Q: A tryptophan on a loop marks the site this 65-residue minibinder faces on its target, a phage tail protein from Bacteroidota, possibly just one domain of it.

Target: MKKENLPQDESALKNVTREVCYVKNNDGKYEKGLSSGWQVKADALSEAWEEIYRKAEEAAEEVTKNTKSPIYFFMIVNLMDIPTLSGYTGFWMITIKRHFKPGVFKKLSDRKLEKYASAFKISIEELKQFNGADFNQYIKN

Starting binder: SDAELKRLMLELADAILQAPKTGNKPKVRYWRERLKEEFKGVPESNPHYDNAETLIDAAEEILAQ

The predicted pose of the binder on its target:
Amino acid sequence: MKKENLPQDESALKNVTREVCYVKNNDGKYEKGLSSGWQVKADALSEAWEEIYRKAEEAAEEVTKNTKSPIYFFMIVNLMDIPTLSGYTGFWMITIKRHFKPGVFKKLSDRKLEKYASAFKISIEELKQFNGADFNQYIKN
Amino acid sequence: SDAELKRLMLELADAILQAPKTGNKPKVRYWRERLKEEFKGVPESNPHYDNAETLIDAAEEILAQ
Repeated sequence: MKKENLPQDESALKNVTREVCYVKNNDGKYEKGLSSGWQVKADALSEAWEEIYRKAEEAAEEVTKNTKSPIYFFMIVNLMDIPTLSGYTGFWMITIKRHFKPGVFKKLSDRKLEKYASAFKISIEELKQFNGADFNQYIKN
Repeated sequence: SDAELKRLMLELADAILQAPKTGNKPKVRYWRERLKEEFKGVPESNPHYDNAETLIDAAEEILAQ
């Protein structure tokens, strides 16, 4: 890995911090306005991430309880809604809703599963094998 | 034709969506039979294949209840 890659990850955090700083302080210095503006933006980002995690955990539990299929879980962790998933897969929304049923999912052909796997950027085997365990590995950062 | 296939898919999809509210299984049966006939000979490479097949399966589940 090049040295520049490490600063790039820090750069994303610094860019958010710098934007708050520059918006609050046109002088380029960090003063009292920076403190309050950064806090508000950081709080909103933290709440958004907690919501994503909560939804992912809830969806994983539904797969474990066999009330939803893995397709439902992977849609949630990829931050998609049904219309978006419909665009990626070519399935109609009514079809996707049926594919959330575990009984329907078990009968899906590999050809149909590949459309979901491609949309979620996972293998068919990852899709078939997901049972709700270790769901954290699929949460995108 | 692909246009007729899609038209029948929309009719069956509407019948399926309304069936829980109306109990209208005869409408589901009618459009399922129409779609099944048009679906004969449609290759898996057809962009409507998967959605048409799924609608037929969904209709059969409703009618079997």

How does the binder meet that tryptophan?

A: Every structure here is computed, and every statement about binding is drawn from those predictions rather than from measurement. The tryptophan is target W92, and binder K6, M9 and L10 of helix 1 lie against it, as do N51 and L55 of helix 3. Acidic residues on helix 3 also pair with target R98, R111, K112 and K115. Each variant is built on, and compared with, the best design so far, called the template.

Q: The first replacement is E61Q, in helix 3, where the glutamate forms a salt bridge with target R98. What happens?

A: The modelled interface deteriorates, and the starting design stays the template. The variant has no reliable placement on the target. Glutamine keeps roughly the shape of glutamate without its charge, which suggests that attraction to R98 matters.

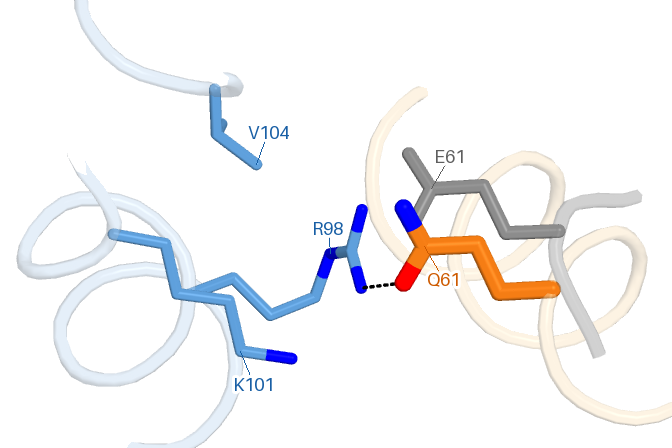
Binder E61Q is shown with target R98, K101 and V104, with the old side chain gray, the new one orange and target residues blue. Only one of the repeated predictions is pictured each time, with dashes for its possible hydrogen bonds; the text follows the consensus of the predictions, so the two can differ.

Q: What about L10F with E53H? L10 rests on target W92, while E53, in helix 3, pairs with target K112.

A: This variant is less likely to bind, by the model, and its position is too uncertain to read contacts from. A bulkier ring might crowd W92, or histidine might forfeit the salt bridge, but the two effects cannot be separated.

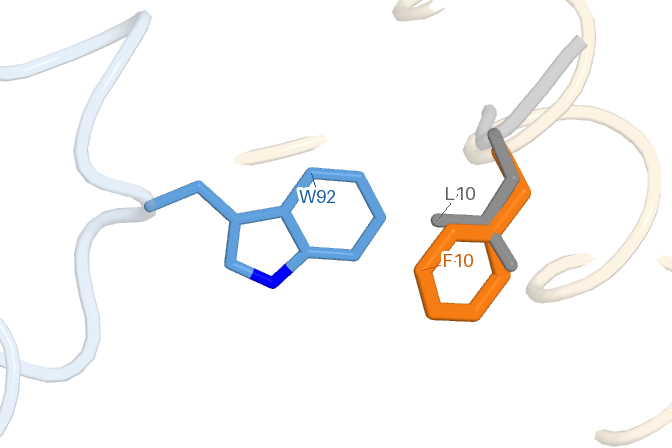
Binder L10F is shown beside target W92.

Q: A13, in helix 1, only grazes target W92 and I94. How does A13K fare?

A: The modelled interface improves greatly, and this variant becomes the template. K13 lies against both W92 and I94. Lysine has a long hydrocarbon stem beneath its charged tip, and that stem probably fills space that alanine's methyl group cannot reach.

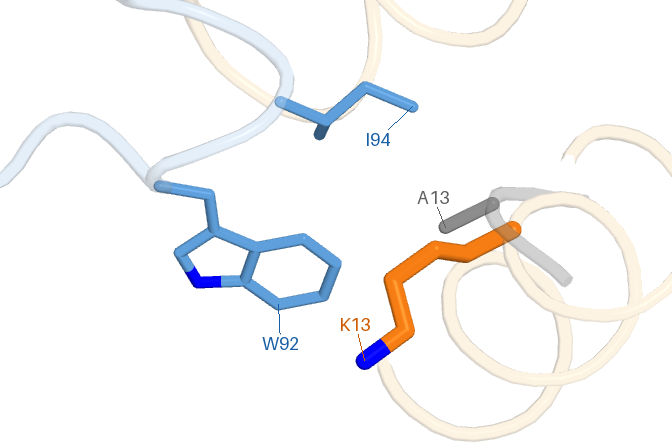
Binder A13K appears with target W92 and I94.

Q: One turn along, I16 makes marginal contact with target I94. What does I16F do?

A: It makes the binder far less likely to bind, by the model, and is dropped. No dependable arrangement of the complex emerges. The rigid phenyl ring may fit poorly in a space suited to isoleucine, though there are no contacts to confirm it.

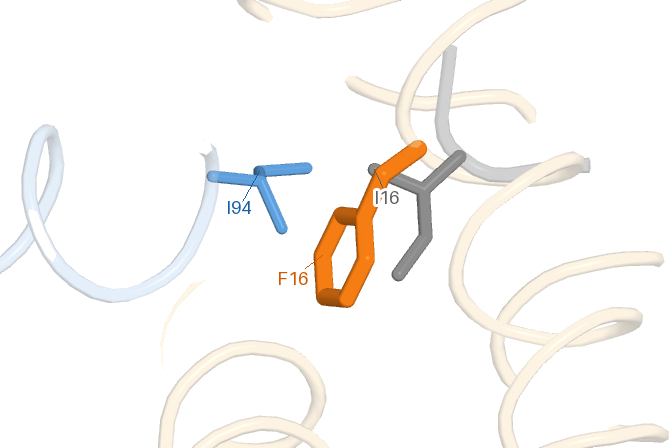
Binder I16F is drawn next to target I94.

Q: In this template, E61 forms salt bridges with target R98 and K101. What comes of E61Q here?

A: The modelled interface deteriorates sharply, so E61 stays. Again the binder cannot be placed with confidence. The same direction of change in two backgrounds supports the idea that this basic patch needs a negative partner.

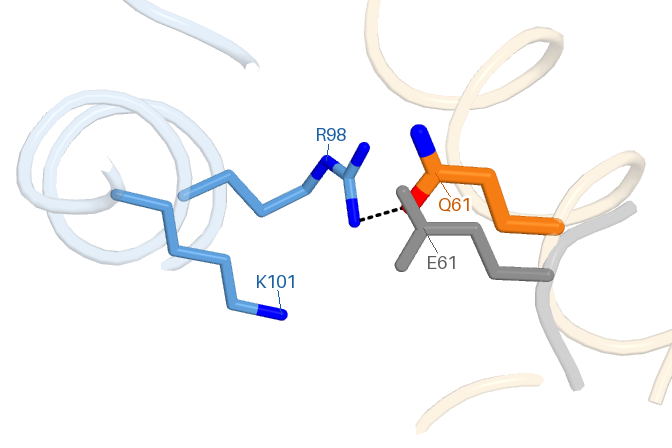
Binder E61Q is shown with target R98 and K101.

Q: Next come K6L and Q18E together, both in helix 1. Neither old residue holds a consistent contact with the target in the current template.

A: The pair is more likely to bind, by the model, and both replacements join A13K in the template. L6 settles against target W92, while E18 makes no lasting contact. Extra nonpolar cover for the tryptophan is a plausible reason, but neither replacement is tested alone.

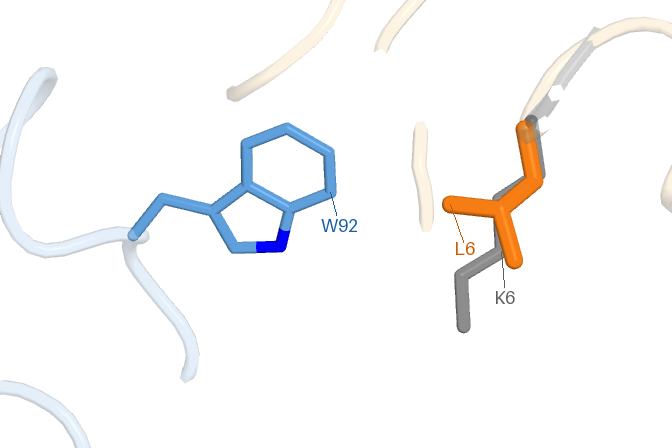
Binder K6L appears beside target W92.

Q: With L6 against target W92 and E53 paired with target K112, what follows from L6V plus E53Q?

A: A large deterioration of the modelled interface follows, and the template is unchanged. The binder's placement is uncertain. Valine is shorter than leucine and may fall short of W92, while glutamine cannot form a salt bridge. Either or both could be responsible.

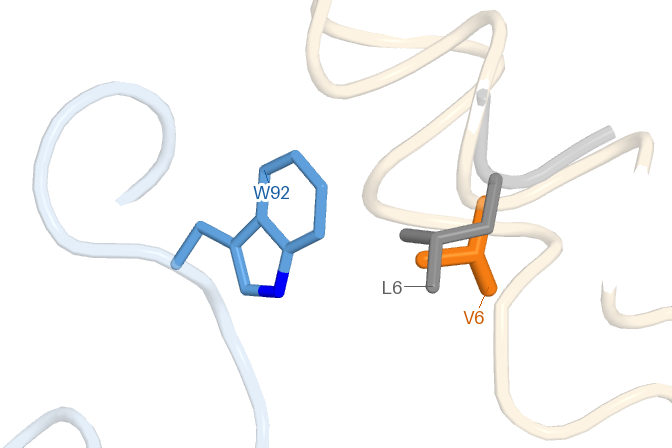
Binder L6V is drawn with target W92.

Q: D50, in helix 3, sits against target F91 and K112 and forms salt bridges with R111 and K115. What is the effect of D50P?

A: By the model, the variant is much less likely to bind, and it is set aside with no trustworthy bound structure. Proline removes both the negative charge and the backbone amide hydrogen, so it probably loses the salt bridges and may also disturb the helix.

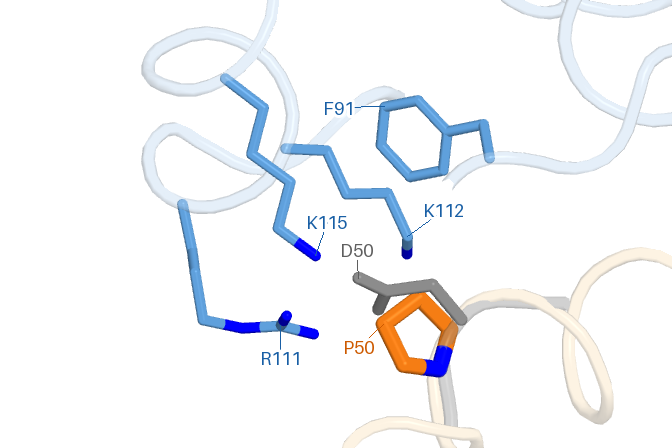
Binder D50P, laid onto the template's pose, is shown with target F91, R111, K112 and K115.

Q: And D50W combined with Y49Q? D50 has those same partners, and its neighbor Y49 just brushes target R111.

A: The modelled interface deteriorates severely, and neither replacement is kept. The prediction gives no clear docking position. A large neutral ring seems a poor substitute for a small acid among basic side chains, although losing the tyrosine may contribute.

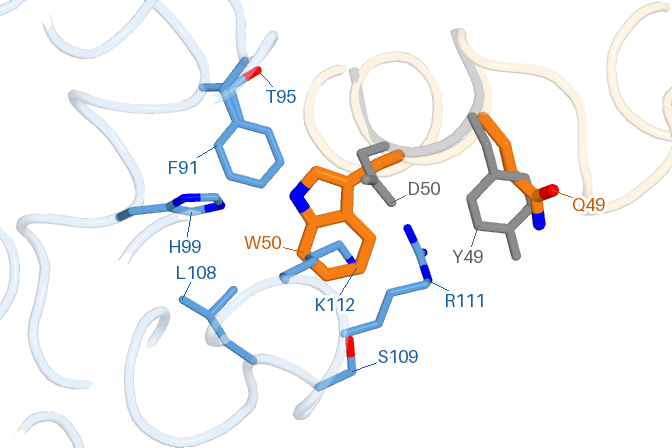
Binder D50W and Y49Q, laid onto the template's pose, appear with target residues including F91, R111 and K112.

Q: A58, in helix 3, rests against target R98. What does A58G change?

A: Binding becomes far less likely, by the model, so alanine stays. G58 hardly reaches R98, although binder I16 gains contact with target I94. Glycine removes the methyl group and makes the backbone more flexible, so it may cost both packing and helix stability.

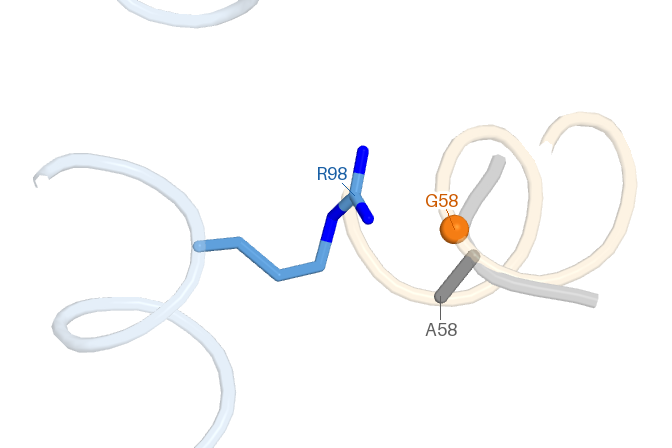
Binder A58G is shown beside target R98.

Q: T54, in the same helix, lies against target T95. How does T54D turn out?

A: The modelled interface improves by a wide margin, and T54D enters the template. D54 keeps the contact with T95, hydrogen-bonds to T95 and H99 of the target, and lies along R98, forming a salt bridge with it. Elsewhere, binder I16 and L17 close onto target I94, while binder N51 loses its hydrogen bond to T95. A short carboxylate probably suits this cluster of hydrogen-bond donors and positive charge better than neutral threonine does.

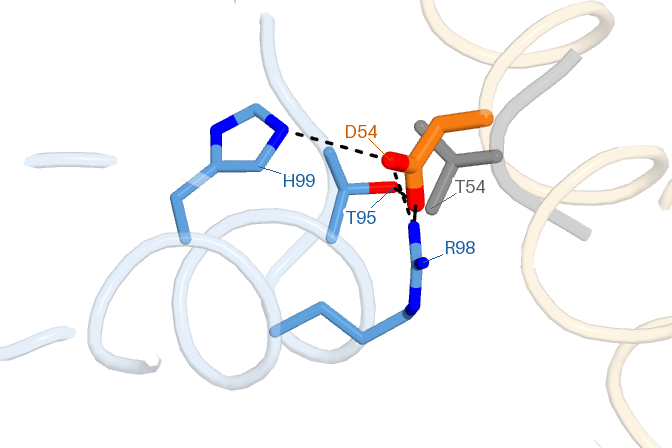
Binder T54D is drawn with target T95, R98 and H99.

Q: D50 still touches target F91 and K112 and pairs with R111 and K115. What about D50S?

A: The variant is less likely to bind, by the model, and D50 is retained. Serine still meets F91 but loses the K112 contact and the salt bridges. Since even a small polar residue falls short, charge is probably much of what aspartate supplies.

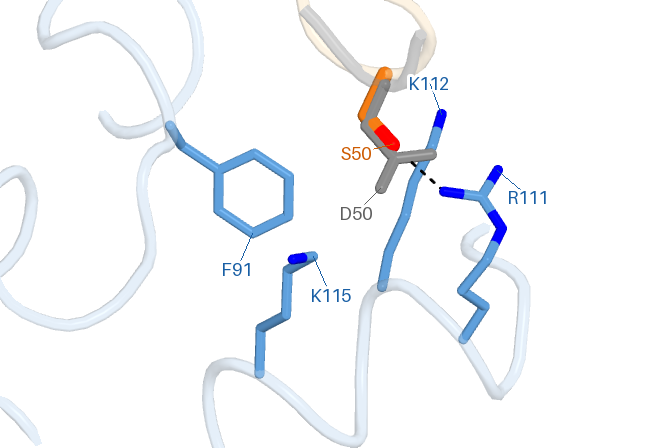
Binder D50S appears with target F91, R111, K112 and K115.

Q: A19, in helix 1, has no regular partner on the target. What does A19Y do?

A: The modelled interface holds about level, and the template stays as it is. Y19 finds no partner either, so its ring apparently adds nothing to the interface. Binder E61 loses its salt bridge to target K101 with little evident cost.

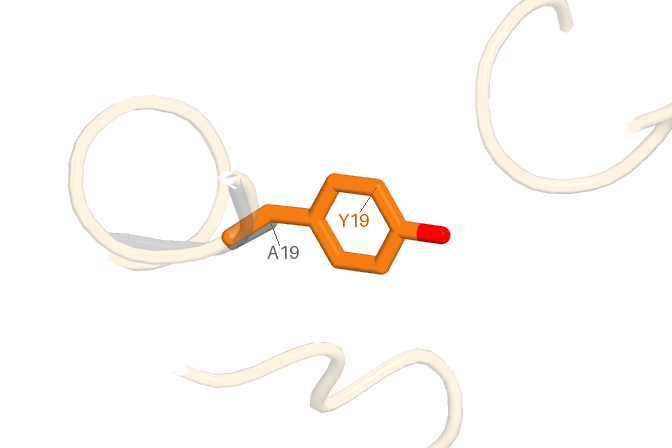
Binder A19Y is shown with no target residue near enough to draw.

Q: Back at A58, which leans on target R98, what is the result of A58Y?

A: It is about as likely to bind as the template, by the model, and is not carried forward. Y58 contacts target I94 as well as R98, but binder D54 no longer packs closely against R98. The gain and loss may cancel. Taken with A58G, this suggests the position tolerates extra bulk better than having no side chain.

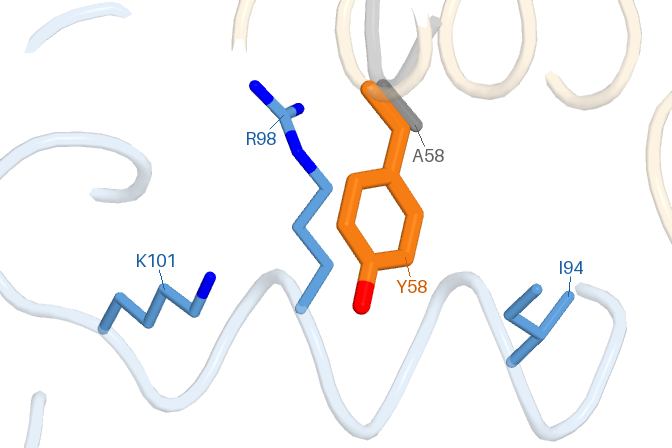
Binder A58Y is drawn with target I94, R98 and K101.

Q: I16 now sits against target I94. How does I16T compare?

A: The modelled interface deteriorates, so isoleucine remains. T16 has no stable contact with the target, and binder L55 also loses its hold on I94. Threonine is branched like isoleucine but smaller and polar, which probably loosens the nonpolar cluster there.

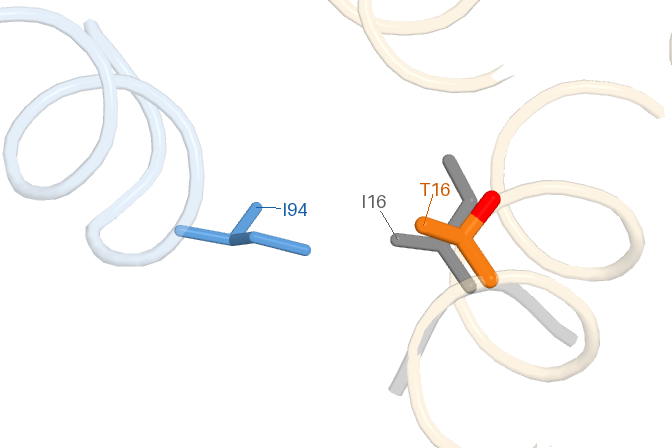
Binder I16T appears near target I94.

Q: D57, in helix 3, only skims target R98. What happens with D57W?

A: The predicted likelihood of binding is essentially unchanged, and D57 stays. W57 reaches target V104, K107 and L108, while binder E61 loses its salt bridge to target K101. These changes may offset each other, but the contacts alone do not explain why the added packing brings no benefit.

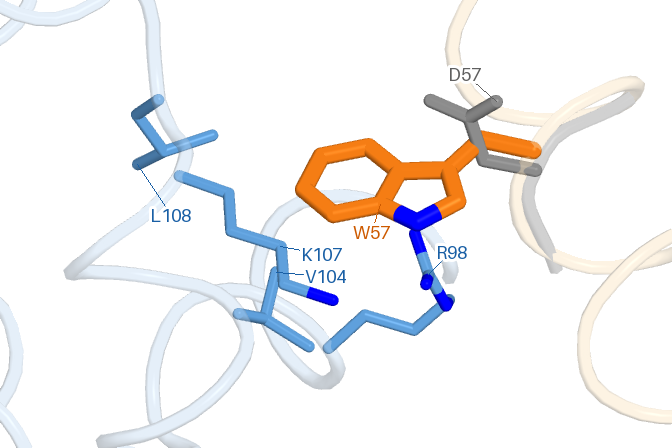
Binder D57W is shown with target R98, V104, K107 and L108.

Q: What does I16F do in this template, where I16 is in full contact with target I94?

A: It leaves the binder less likely to bind, by the model, and is not adopted. F16 does touch I94, but binder L17 and L55 both lose contact with that residue. The ring seems to displace its neighbors, which would also fit the earlier I16F result.

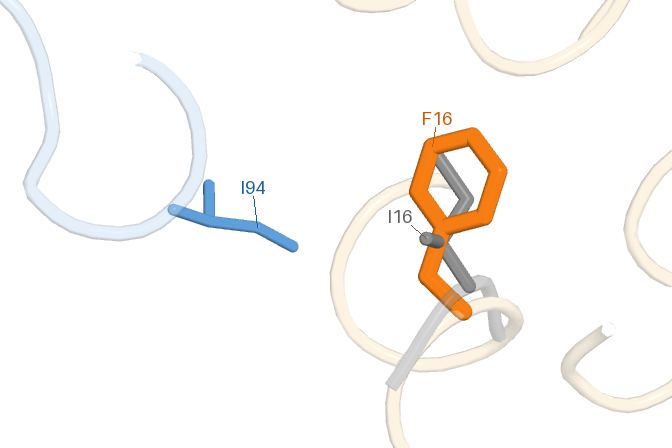
Binder I16F is shown beside target I94.

Q: E53 forms a salt bridge with target K112. What is the outcome of E53I?

A: The modelled interface deteriorates greatly, and glutamate is kept. I53 makes only glancing contact with K112. This replacement isolates position 53 and points to the lost charge pair, which may also have contributed in the variants containing E53H and E53Q.

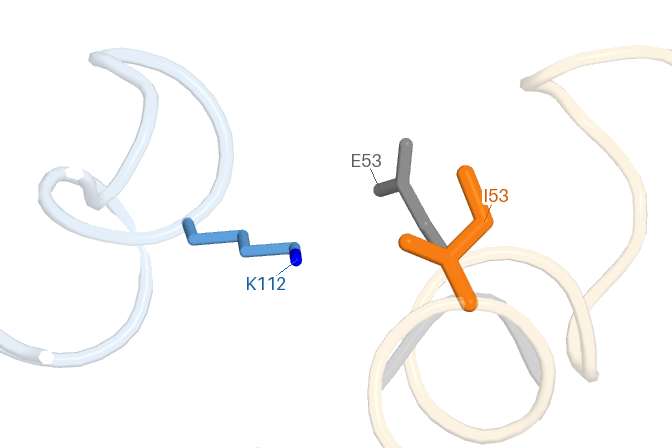
Binder E53I is drawn with target K112.

Q: Which design comes out best overall?

A: It carries K6L, A13K, Q18E and T54D. Its interface is predicted with confidence, and it is far more likely to bind than the starting design, by the model.

Final binder: SDAELLRLMLELKDAILEAPKTGNKPKVRYWRERLKEEFKGVPESNPHYDNAEDLIDAAEEILAQ

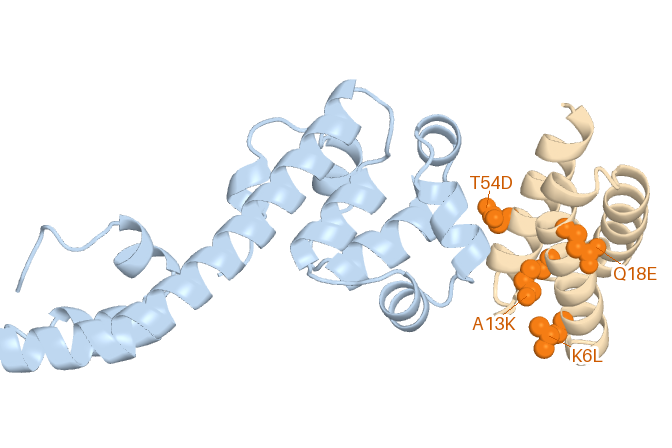
The whole final complex is shown with the target pale blue, the binder pale orange and the side chains that differ from the start as orange spheres.

Q: So what does this target want from a binder?

A: The predictions favor hydrocarbon around target W92 and I94. Binder L6, M9 and L10 cover W92, I16 and L17 cover I94, and L55 and the long side chain of K13 span both. Binder N51 adds hydrogen bonds to the target backbone at G90 and W92.

Along helix 3, they favor acids facing the target's basic residues: D50 for R111 and K115, E53 for K112, E61 for R98 and K101, and D54 for R98, with hydrogen bonds to T95 and H99.

They disfavor removing the charge at binder positions 50, 53 or 61, placing glycine at 58, and exchanging I16 for an aromatic ring or a smaller polar residue. Large aromatics at 19, 57 and 58 are tolerated but bring no predicted gain.